User: The target is a hydrogenase from Campylobacterales, possibly just one domain of it: MSEDIKVLEAKVANLLQFFAKDDYSKNKVAPHIAKVSLEMNHLYQDLGFKSRVEMGKYMSEHFPKLSRMKPKETLWKKYLYDLILETAPACAECRDQDTCFACRV

The starting antibody Fv, with heavy (HC) and light (LC) chains each numbered sequentially: VH: QVQLVQSGAEVKKPGSSVKVSCKASGGSSSFSDSILSWVRQAPGQGLEWMGGIIPRFGATNYAQKFQGRVTITADESTSTAYMELSSLRSEDTAVYYCARETLSGYIDVWGQGTTVTVSS VL: DIQMTQSPSSVSTSVGDRVTITCRASQDIKKYLAWYQQKPGKAPKLLIYDADNLESGVPSRFSGSGSGTDFTLTISTLQPEDFATYYCQQYYTPPYTFGGGTKVDIK

Folding the sequences together gives this model.
Amino acid sequence: MSEDIKVLEAKVANLLQFFAKDDYSKNKVAPHIAKVSLEMNHLYQDLGFKSRVEMGKYMSEHFPKLSRMKPKETLWKKYLYDLILETAPACAECRDQDTCFACRV
Amino acid sequence: QVQLVQSGAEVKKPGSSVKVSCKASGGSSSFSDSILSWVRQAPGQGLEWMGGIIPRFGATNYAQKFQGRVTITADESTSTAYMELSSLRSEDTAVYYCARETLSGYIDVWGQGTTVTVSS
Amino acid sequence: DIQMTQSPSSVSTSVGDRVTITCRASQDIKKYLAWYQQKPGKAPKLLIYDADNLESGVPSRFSGSGSGTDFTLTISTLQPEDFATYYCQQYYTPPYTFGGGTKVDIK
């Protein structure tokens, strides 16, 4: 795993921990999502949710302000990486995130 | 306890830009962990949220009305946020407030305000 | 954008009176609503957050109620220092819009 991947994981974790509503969200949920966000499929799939709606409810439960800030049409993985000014590993080689399999968000 | 101190009044011509500063003081470790926003109030009018920044991440969010004209930045080393509004018009004449948002989103601390007058 | 409609726009009243100000959101904002007081030439001051929680240092004659779309600020026994303009603000989703204000004046 490259040094760049470790930096991305840390930035995503730090962002989520900033918005965590409680210690469980901060110490368990945030690090887990940060690690999984490095994977190559859609974030909801890699987290084990059946739908984006189900993941959205989970995010609202643990990170309520962050969830309210997110535009409805923006997908979660893209949103997290936009906020830290980075590109997710799944999207690093993709020029068109809306139509490219590799840009799984 | 935390105070937000803004730069002084400005008089500007239409088409120019203004940059207002907002320094956090009296609070110890809170600037980088703050969410700072800007709210303006035209003479005799109500309050209008313009946008905000999270200094720790540099992440910004702008009201669509100001998208493309407003730039909000922060300097953690000086505990100072900035709002720059470009292509000024007479209707941009207002008092500009910096504000600290809580994590819930309401404003618990307001700066004293900076009067910006746009006239030819 | 969520529109916030305040009423009345002004009220003329006397010290000791009960004052009620309403705020309506154009969509469900849960309890993500704050009330601010502003006196001429001054910055706004937080009174109520999350619809019904009194900010520290704010007198108990101020109270808030409501959820969803309909919210109320009540001043139970108006004092001379309460003549001001009052604003509601939603912070459910950006942009965090304000109501148009309610000016409370002496009769």
């Amino acid at each position: 795993m490259s040094e760049d991947i470790k930096v991305l994981e840390a930035k995503v974790a730090n962002l989520l921990q900033f918005f965590a509503k409680d210690d469980y969200s901060k110490n368990k949920v945030a690090p887990h999502i940060a690690k999984v966000s490095l994977e190559m499929n859609h974030l909801y799939q890699d987290l084990g949710f059946k739908s984006r709606v189900e993941m959205g409810k989970y995010m609202s439960e643990h990170f309520p302000k962050l969830s309210r800030m997110k535009p409805k049409e923006t997908l979660w993985k893209k949103y997290l990486y936009d906020l830290i000014l980075e590109t997710a590993p799944a999207c690093a080689e993709c020029r068109d995130q809306d139509t490219c399999f590799a840009c799984r968000v | 306890q935390v105070q937000l101190v803004q730069s002084g009044a400005e008089v500007k011509k239409p088409g120019s830009s203004v940059k207002v500063s907002c320094k956090a003081s009296g609070g110890s470790s809170s600037f980088s962990d703050s969410i700072l926003s800007w709210v303006r109030q035209a003479p005799g009018q109500g309050l209008e949220w313009m946008g905000g920044i999270i200094p720790r991440f540099g992440a910004t969010n702008y009201a669509q009305k100001f998208q493309g004209r407003v730039t909000i930045t922060a300097d953690e080393s000086t505990s100072t946020a900035y709002m720059e509004l470009s292509s000024l018009r007479s209707e941009d004449t207002a008092v500009y407030y910096c504000a600290r948002e809580t994590l819930s989103g309401y404003i618990d601390v307001w700066g004293q305000g900076t009067t910006v007058t746009v006239s030819s | 954008d969520i529109q916030m409609t305040q009423s009345p726009s002004s009220v003329s009243t006397s010290v000791g009176d009960r004052v009620t100000i309403t705020c309506r959101a154009s969509q469900d904002i849960k309890k993500y609503l704050a009330w601010y007081q502003q006196k001429p030439g001054k910055a706004p001051k937080l009174l109520i957050y999350d619809a019904d929680n009194l900010e520290s240092g704010v007198p108990s004659r101020f109270s808030g109620s409501g959820s969803g779309t309909d919210f109320t600020l009540t001043i139970s026994t108006l004092q001379p220092e309460d003549f001001a303009t009052y604003y509601c603000q939603q912070y459910y989703t950006p942009p965090y819009t304000f109501g148009g204000g309610t000016k409370v004046d002496i009769k």

Reply: All structures and binding outcomes here are computed predictions, and none has been measured.

User: HC A59 rests against target L83, and HC S104 makes a backbone hydrogen bond to target R68. Does HC A59→V/S104→K send predicted binding up, down or flat?

Reply: Sharply down, with no reliable pose. Valine may crowd target L83, or lysine may repel target R68, but the two effects cannot be separated.

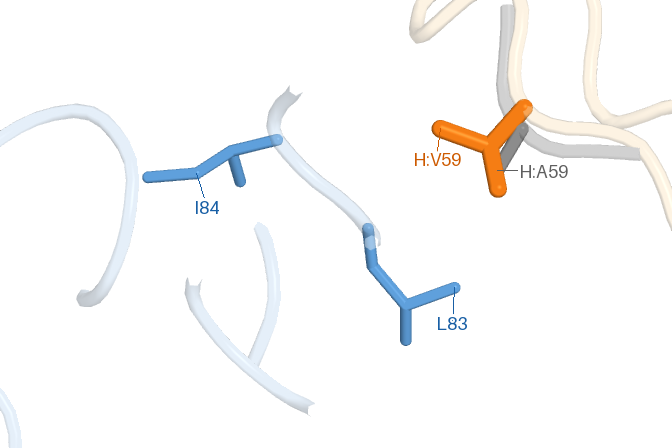
HC A59→V, overlaid on the parent's pose, near target L83 and I84, with the old side chain gray, the new one orange and target residues blue. The close-ups each come from a single predicted structure, whose polar contacts are dashed; the description keeps to bonds found in a majority of the models.

User: LC Y96 hydrogen-bonds to target K65. True or false: LC Y96→F changes predicted binding very little.

Reply: False; it deteriorates, and the pose becomes uncertain. Phenylalanine lacks the hydroxyl for that bond, which probably matters in this starting design.

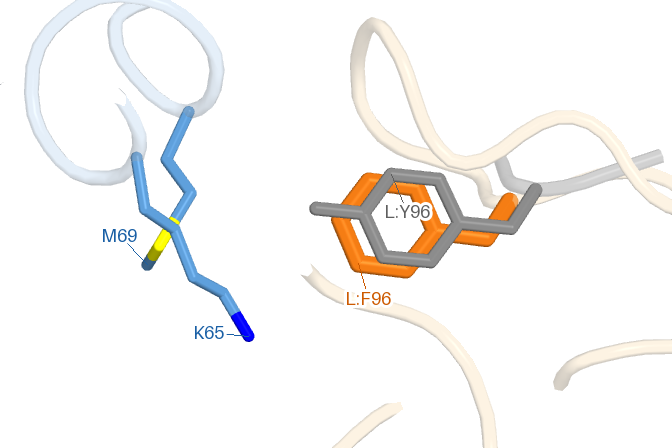
LC Y96→F with target K65 and M69.

User: LC Y92 lies against target R68 and makes a backbone hydrogen bond to it, while HC A59 contacts target L83. How would you describe the impact of HC A59→G with LC Y92→E?

Reply: Strongly positive, most likely, and this becomes the parent sequence. HC G59 forms a backbone-to-backbone hydrogen bond with target L83, perhaps because losing the methyl lets the chains approach. LC E92 still touches target R68 but loses the bond, and HC I35 trades target K65 for F19. Neither change is tested alone.

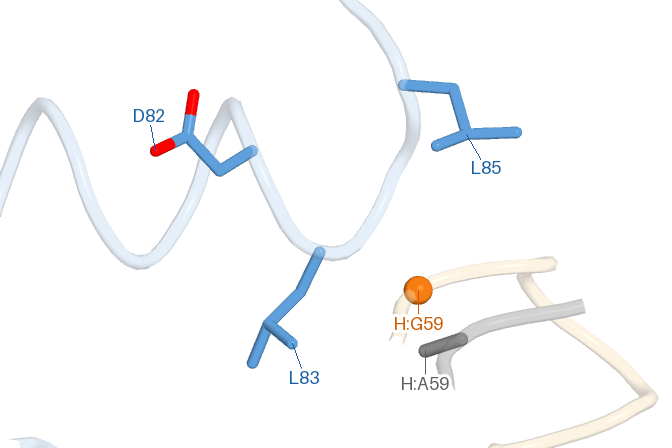
HC A59→G with target D82, L83 and L85.

User: HC T102 only grazes target K65. Does HC T102→Q leave predicted affinity intact?

Reply: No, it drops steeply. Glutamine grazes the same lysine, while HC L103 loses contact with target F19 and HC D33 settles against target F18. The loops may shift, though these small differences hardly explain such a loss.

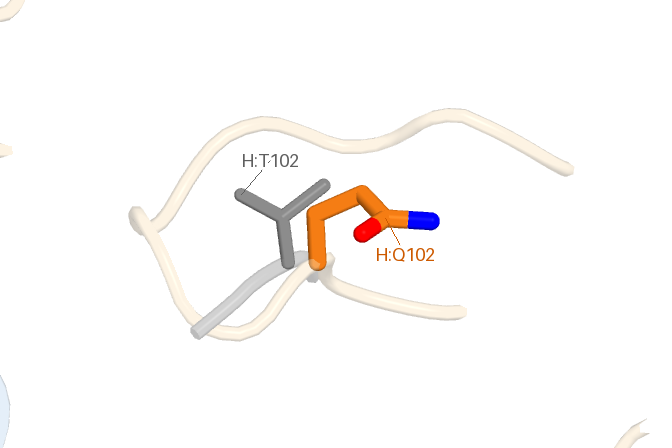
HC T102→Q, with no target residue close enough to show.

User: HC S32 brushes target F18, HC I107 has no stable target contact, and LC E92 leans on target R68. If we make HC S32→L/I107→L with LC E92→Y, do we lose affinity?

Reply: No, we are predicted to gain it, and all three changes enter the parent sequence. The restored LC Y92 regains its backbone bond to target R68. HC L32 still only brushes target F18, and HC L107 makes no lasting contact. The bond may help, but the leucines could contribute by shaping their loops.

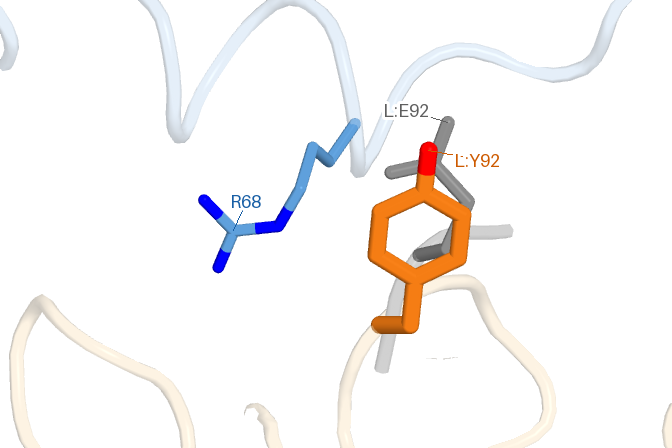
LC E92→Y with target R68.

User: HC G58 skims target L83 and L85, HC L103 sits against target F18, and HC G105 skims target K65. Up, down or flat for HC G58→L/L103→I/G105→D?

Reply: Down, in the prediction. HC L58 contacts target L85, HC I103 stays on target F18, HC I35 reaches target K65, and HC D105 presses on target K65 and forms salt bridges with it and R68. However, LC Y92 loses its backbone bond to target R68. That loss, or strain from replacing two glycines, may outweigh the new contacts.

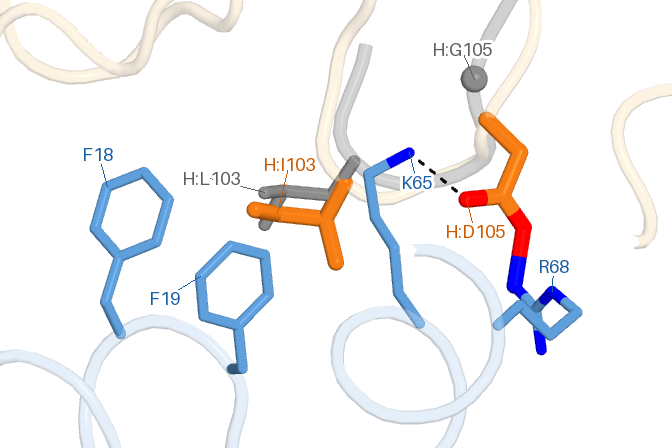
HC L103→I/G105→D with target F18, F19, K65 and R68.

User: HC L103 still rests on target F18. True or false: HC L103→D makes little difference to predicted binding.

Reply: False; it improves, so the parent sequence takes this change. The aspartate leaves target F18 and only grazes K65, while HC T102 gains a backbone hydrogen bond to that lysine. A negative charge may suit this positive patch, although HC D103 forms no salt bridge.

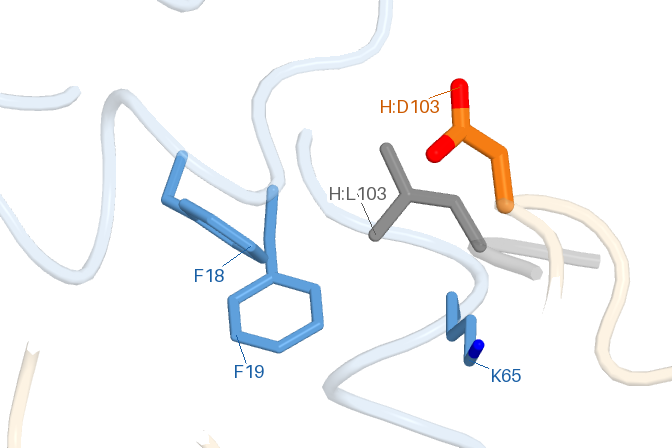
HC L103→D with target F18, F19 and K65.

User: LC K30 has no consistent contact with the target. What impact would you expect from LC K30→D?

Reply: Strongly negative, most likely. The aspartate has no consistent contact either, so the contacts leave this unexplained. Reversing the charge might disturb the antibody's own loop.

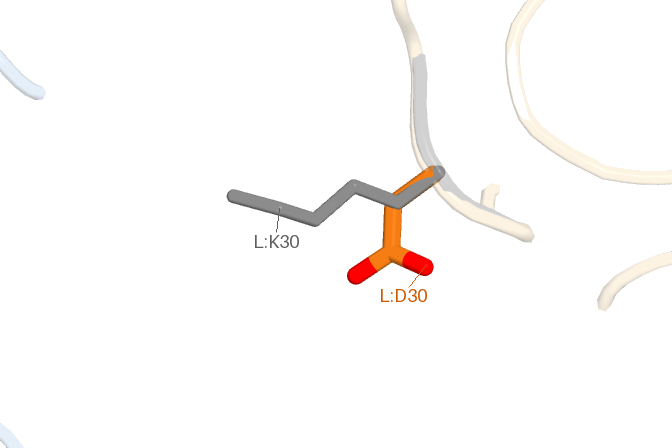
LC K30→D, with the parent overlaid on the mutant's pose and no target residue close enough to show.

User: HC F57 nestles against target N14, L15, F18 and I84, and HC E101 forms a salt bridge with target K65. Does predicted affinity survive HC F57→L/E101→D?

Reply: No, it falls heavily, and no dependable pose emerges. Leucine may cover the largely hydrophobic patch less well than a ring, and aspartate may be too short to reach the lysine. Either or both could be responsible.

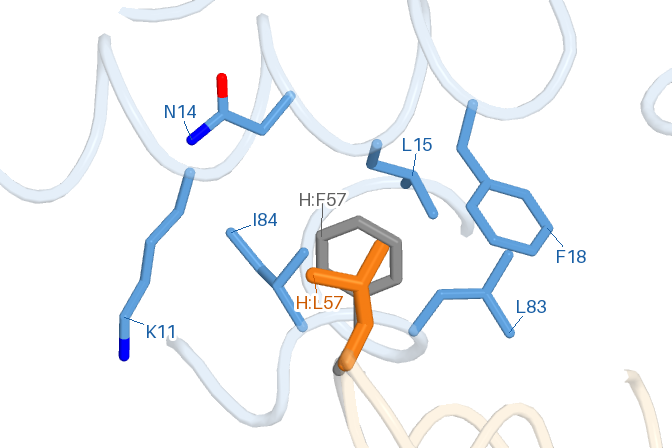
HC F57→L, overlaid on the parent's pose, with target K11, N14, L15, F18, L83 and I84.

User: HC T102 now has a backbone hydrogen bond to target K65. If we make HC T102→Q in this parent sequence, do we lose affinity?

Reply: No, predicted affinity is about the same, and the parent sequence stays. Glutamine loses the bond and merely brushes target K65, so that bond seems dispensable. The same change was very costly earlier, which suggests its effect depends on other residues, perhaps the neighbor at HC 103.

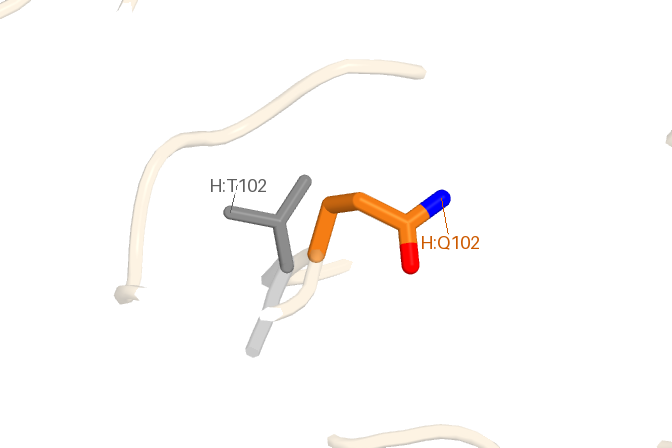
HC T102→Q, with no target residue near enough to draw.

User: HC D33 makes only glancing contact with target F18. Up, down or flat for HC D33→S?

Reply: Predicted binding goes far down, with no trustworthy pose. So light a contact does not account for that; the aspartate may support the loop's shape or supply useful charge.

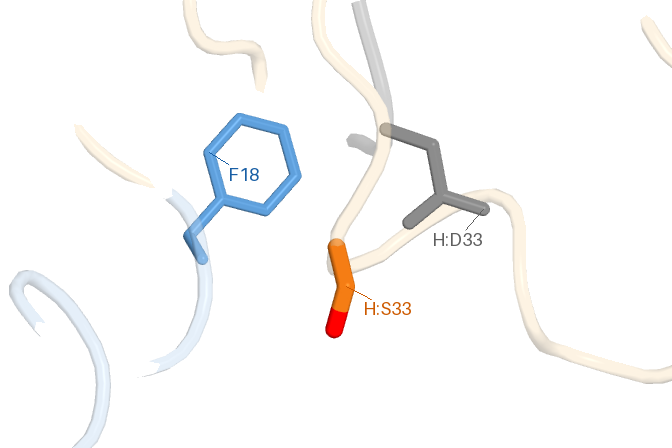
HC D33→S with target F18.

User: HC L32 also just brushes target F18. True or false: HC L32→P has little effect on predicted binding.

Reply: False; it worsens. Proline has no lasting target contact, and its rigid backbone may suit this loop poorly.

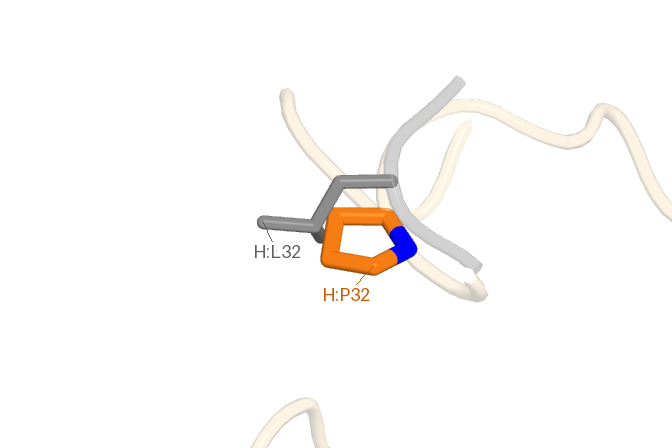
HC L32→P, with no target residue within drawing range.

User: HC G105 skims target K65, LC P94 rests on target M69, and LC Y96 now only grazes that methionine. How would you describe the impact of HC G105→N with LC P94→Y/Y96→M?

Reply: Very negative, most likely. HC N105 contacts target K65 and hydrogen-bonds to R68, LC Y94 stays on target M69, and LC M96 loses steady contact. Meanwhile HC S104, LC Y91 and LC Y92 all lose their backbone bonds to target R68. Disrupting that network is a plausible cause, though no single change can be blamed.

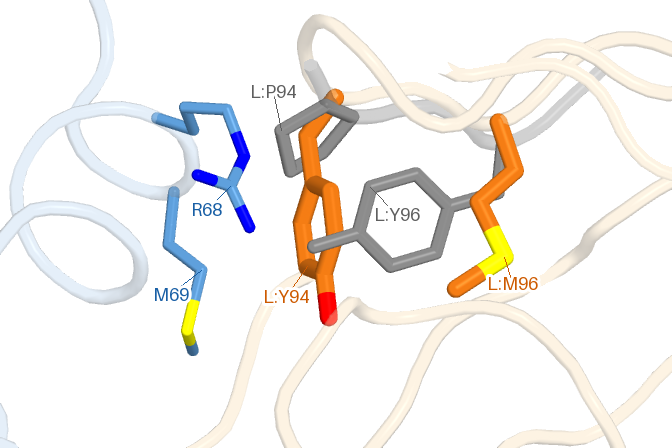
LC P94→Y/Y96→M with target R68 and M69.

User: HC I35 sits against target F18 and F19, and LC Y32 against target R68. Does HC I35→E with LC Y32→N leave predicted affinity intact?

Reply: No, it drops greatly, and the complex has no reliable pose. Glutamate would put a charge against two hydrophobic rings, and asparagine offers the arginine much less surface than tyrosine. Both may contribute.

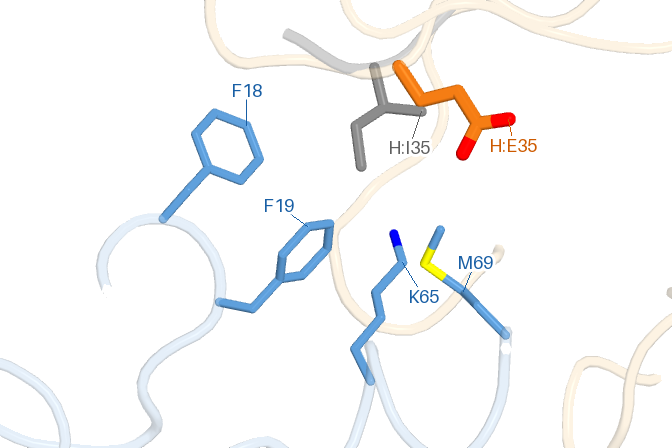
HC I35→E, overlaid on the parent's pose, with target F18, F19, K65 and M69.

User: LC P94 contacts target M69. If we make LC P94→H alone, do we lose affinity?

Reply: Yes, predicted affinity falls. Histidine still contacts target M69, so lost contact is not the explanation. Proline may hold this loop in a useful shape.

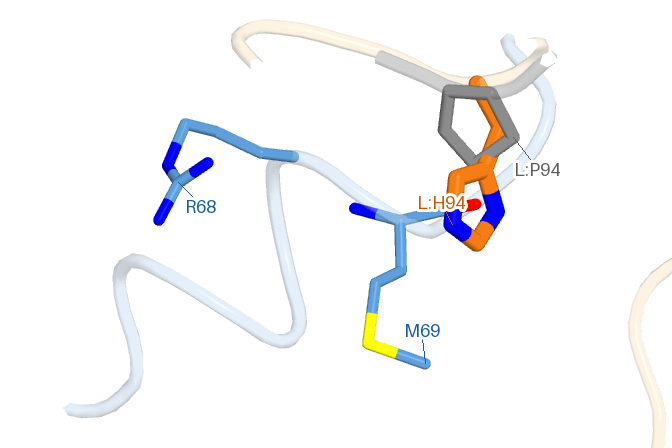
LC P94→H with target R68 and M69.

User: HC G59 has its backbone bond with target L83, HC D103 grazes target K65, and LC P94 rests on target M69. Up, down or flat for HC G59→A/D103→M with LC P94→Q?

Reply: Far down, by prediction. HC A59 touches target L83 without the bond, and LC Q94 only skims target R68 and M69. HC M103 contacts target F18, F19 and K65, and LC Y96 hydrogen-bonds to that lysine. But HC I35 loses target F19, HC F57 loses target I84, and HC T102 loses its bond to target K65. The binder probably sits less snugly, with blame uncertain among the changes.

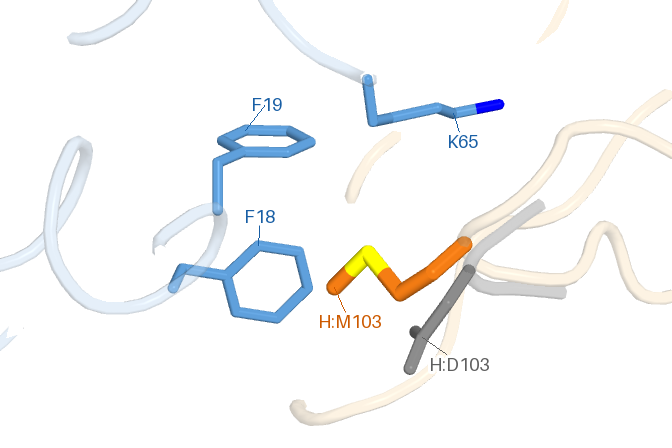
HC D103→M with target F18, F19 and K65.

User: LC Y32 and Y92 both lie against target R68, and LC Y92 adds a backbone bond to it. True or false: LC Y32→W/Y92→Q changes predicted binding very little.

Reply: True, and the parent sequence stays. Both new residues contact target R68, though LC Q92 lacks the bond. HC I54 gains contact with target M69 and L83, and HC N61 hydrogen-bonds to the backbone of target M69, which may compensate.

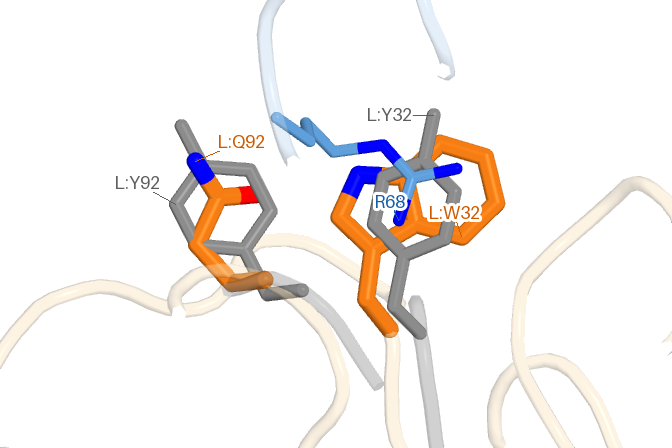
LC Y32→W/Y92→Q with target R68.

User: Which design comes out best overall, and what does this target want from a binder?

Reply: The best carries HC S32→L/A59→G/L103→D/I107→L with the original LC. It is predicted to bind far better than the start, with a confidently modelled interface.

Its sequence is: VH: QVQLVQSGAEVKKPGSSVKVSCKASGGSSSFLDSILSWVRQAPGQGLEWMGGIIPRFGGTNYAQKFQGRVTITADESTSTAYMELSSLRSEDTAVYYCARETDSGYLDVWGQGTTVTVSS VL: DIQMTQSPSSVSTSVGDRVTITCRASQDIKKYLAWYQQKPGKAPKLLIYDADNLESGVPSRFSGSGSGTDFTLTISTLQPEDFATYYCQQYYTPPYTFGGGTKVDIK

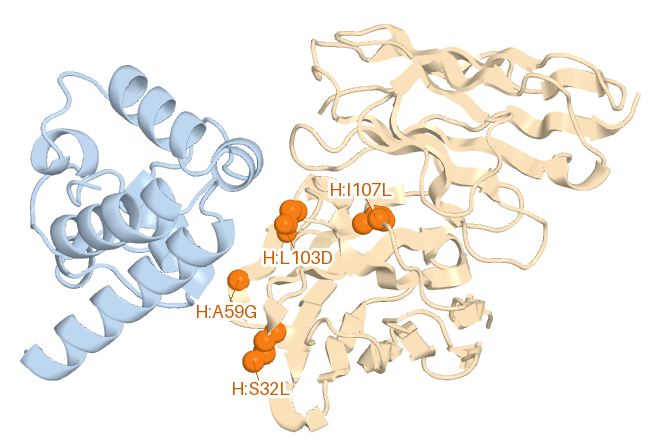
The final complex, with the target pale blue, the binder pale orange and side chains that differ from the start as orange spheres.

The predictions favor hydrophobic side chains at HC I35 and I54 over target F18 and F19, and an aromatic HC F57 against target N14, L15, F18 and I84. Glycine at HC 59 appears to allow backbone pairing with target L83. Near target K65, they favor the HC E101 salt bridge and aspartate over leucine at HC 103. Target R68 is held by backbone bonds from HC S104, LC Y91 and LC Y92, with a ring at LC 32 and contact from LC T93. Proline is preferred at LC 94, against target M69. Several of these preferences rest on combined changes or modelled contacts alone.

The predictions argue against replacing HC D33 with serine, HC L32 with proline, LC K30 with aspartate or, at least in the starting design, LC Y96 with phenylalanine. More tentatively, they disfavor side chains at HC 59 and 105, charge at HC 35, and new contacts that come at the expense of the backbone bonds around target R68.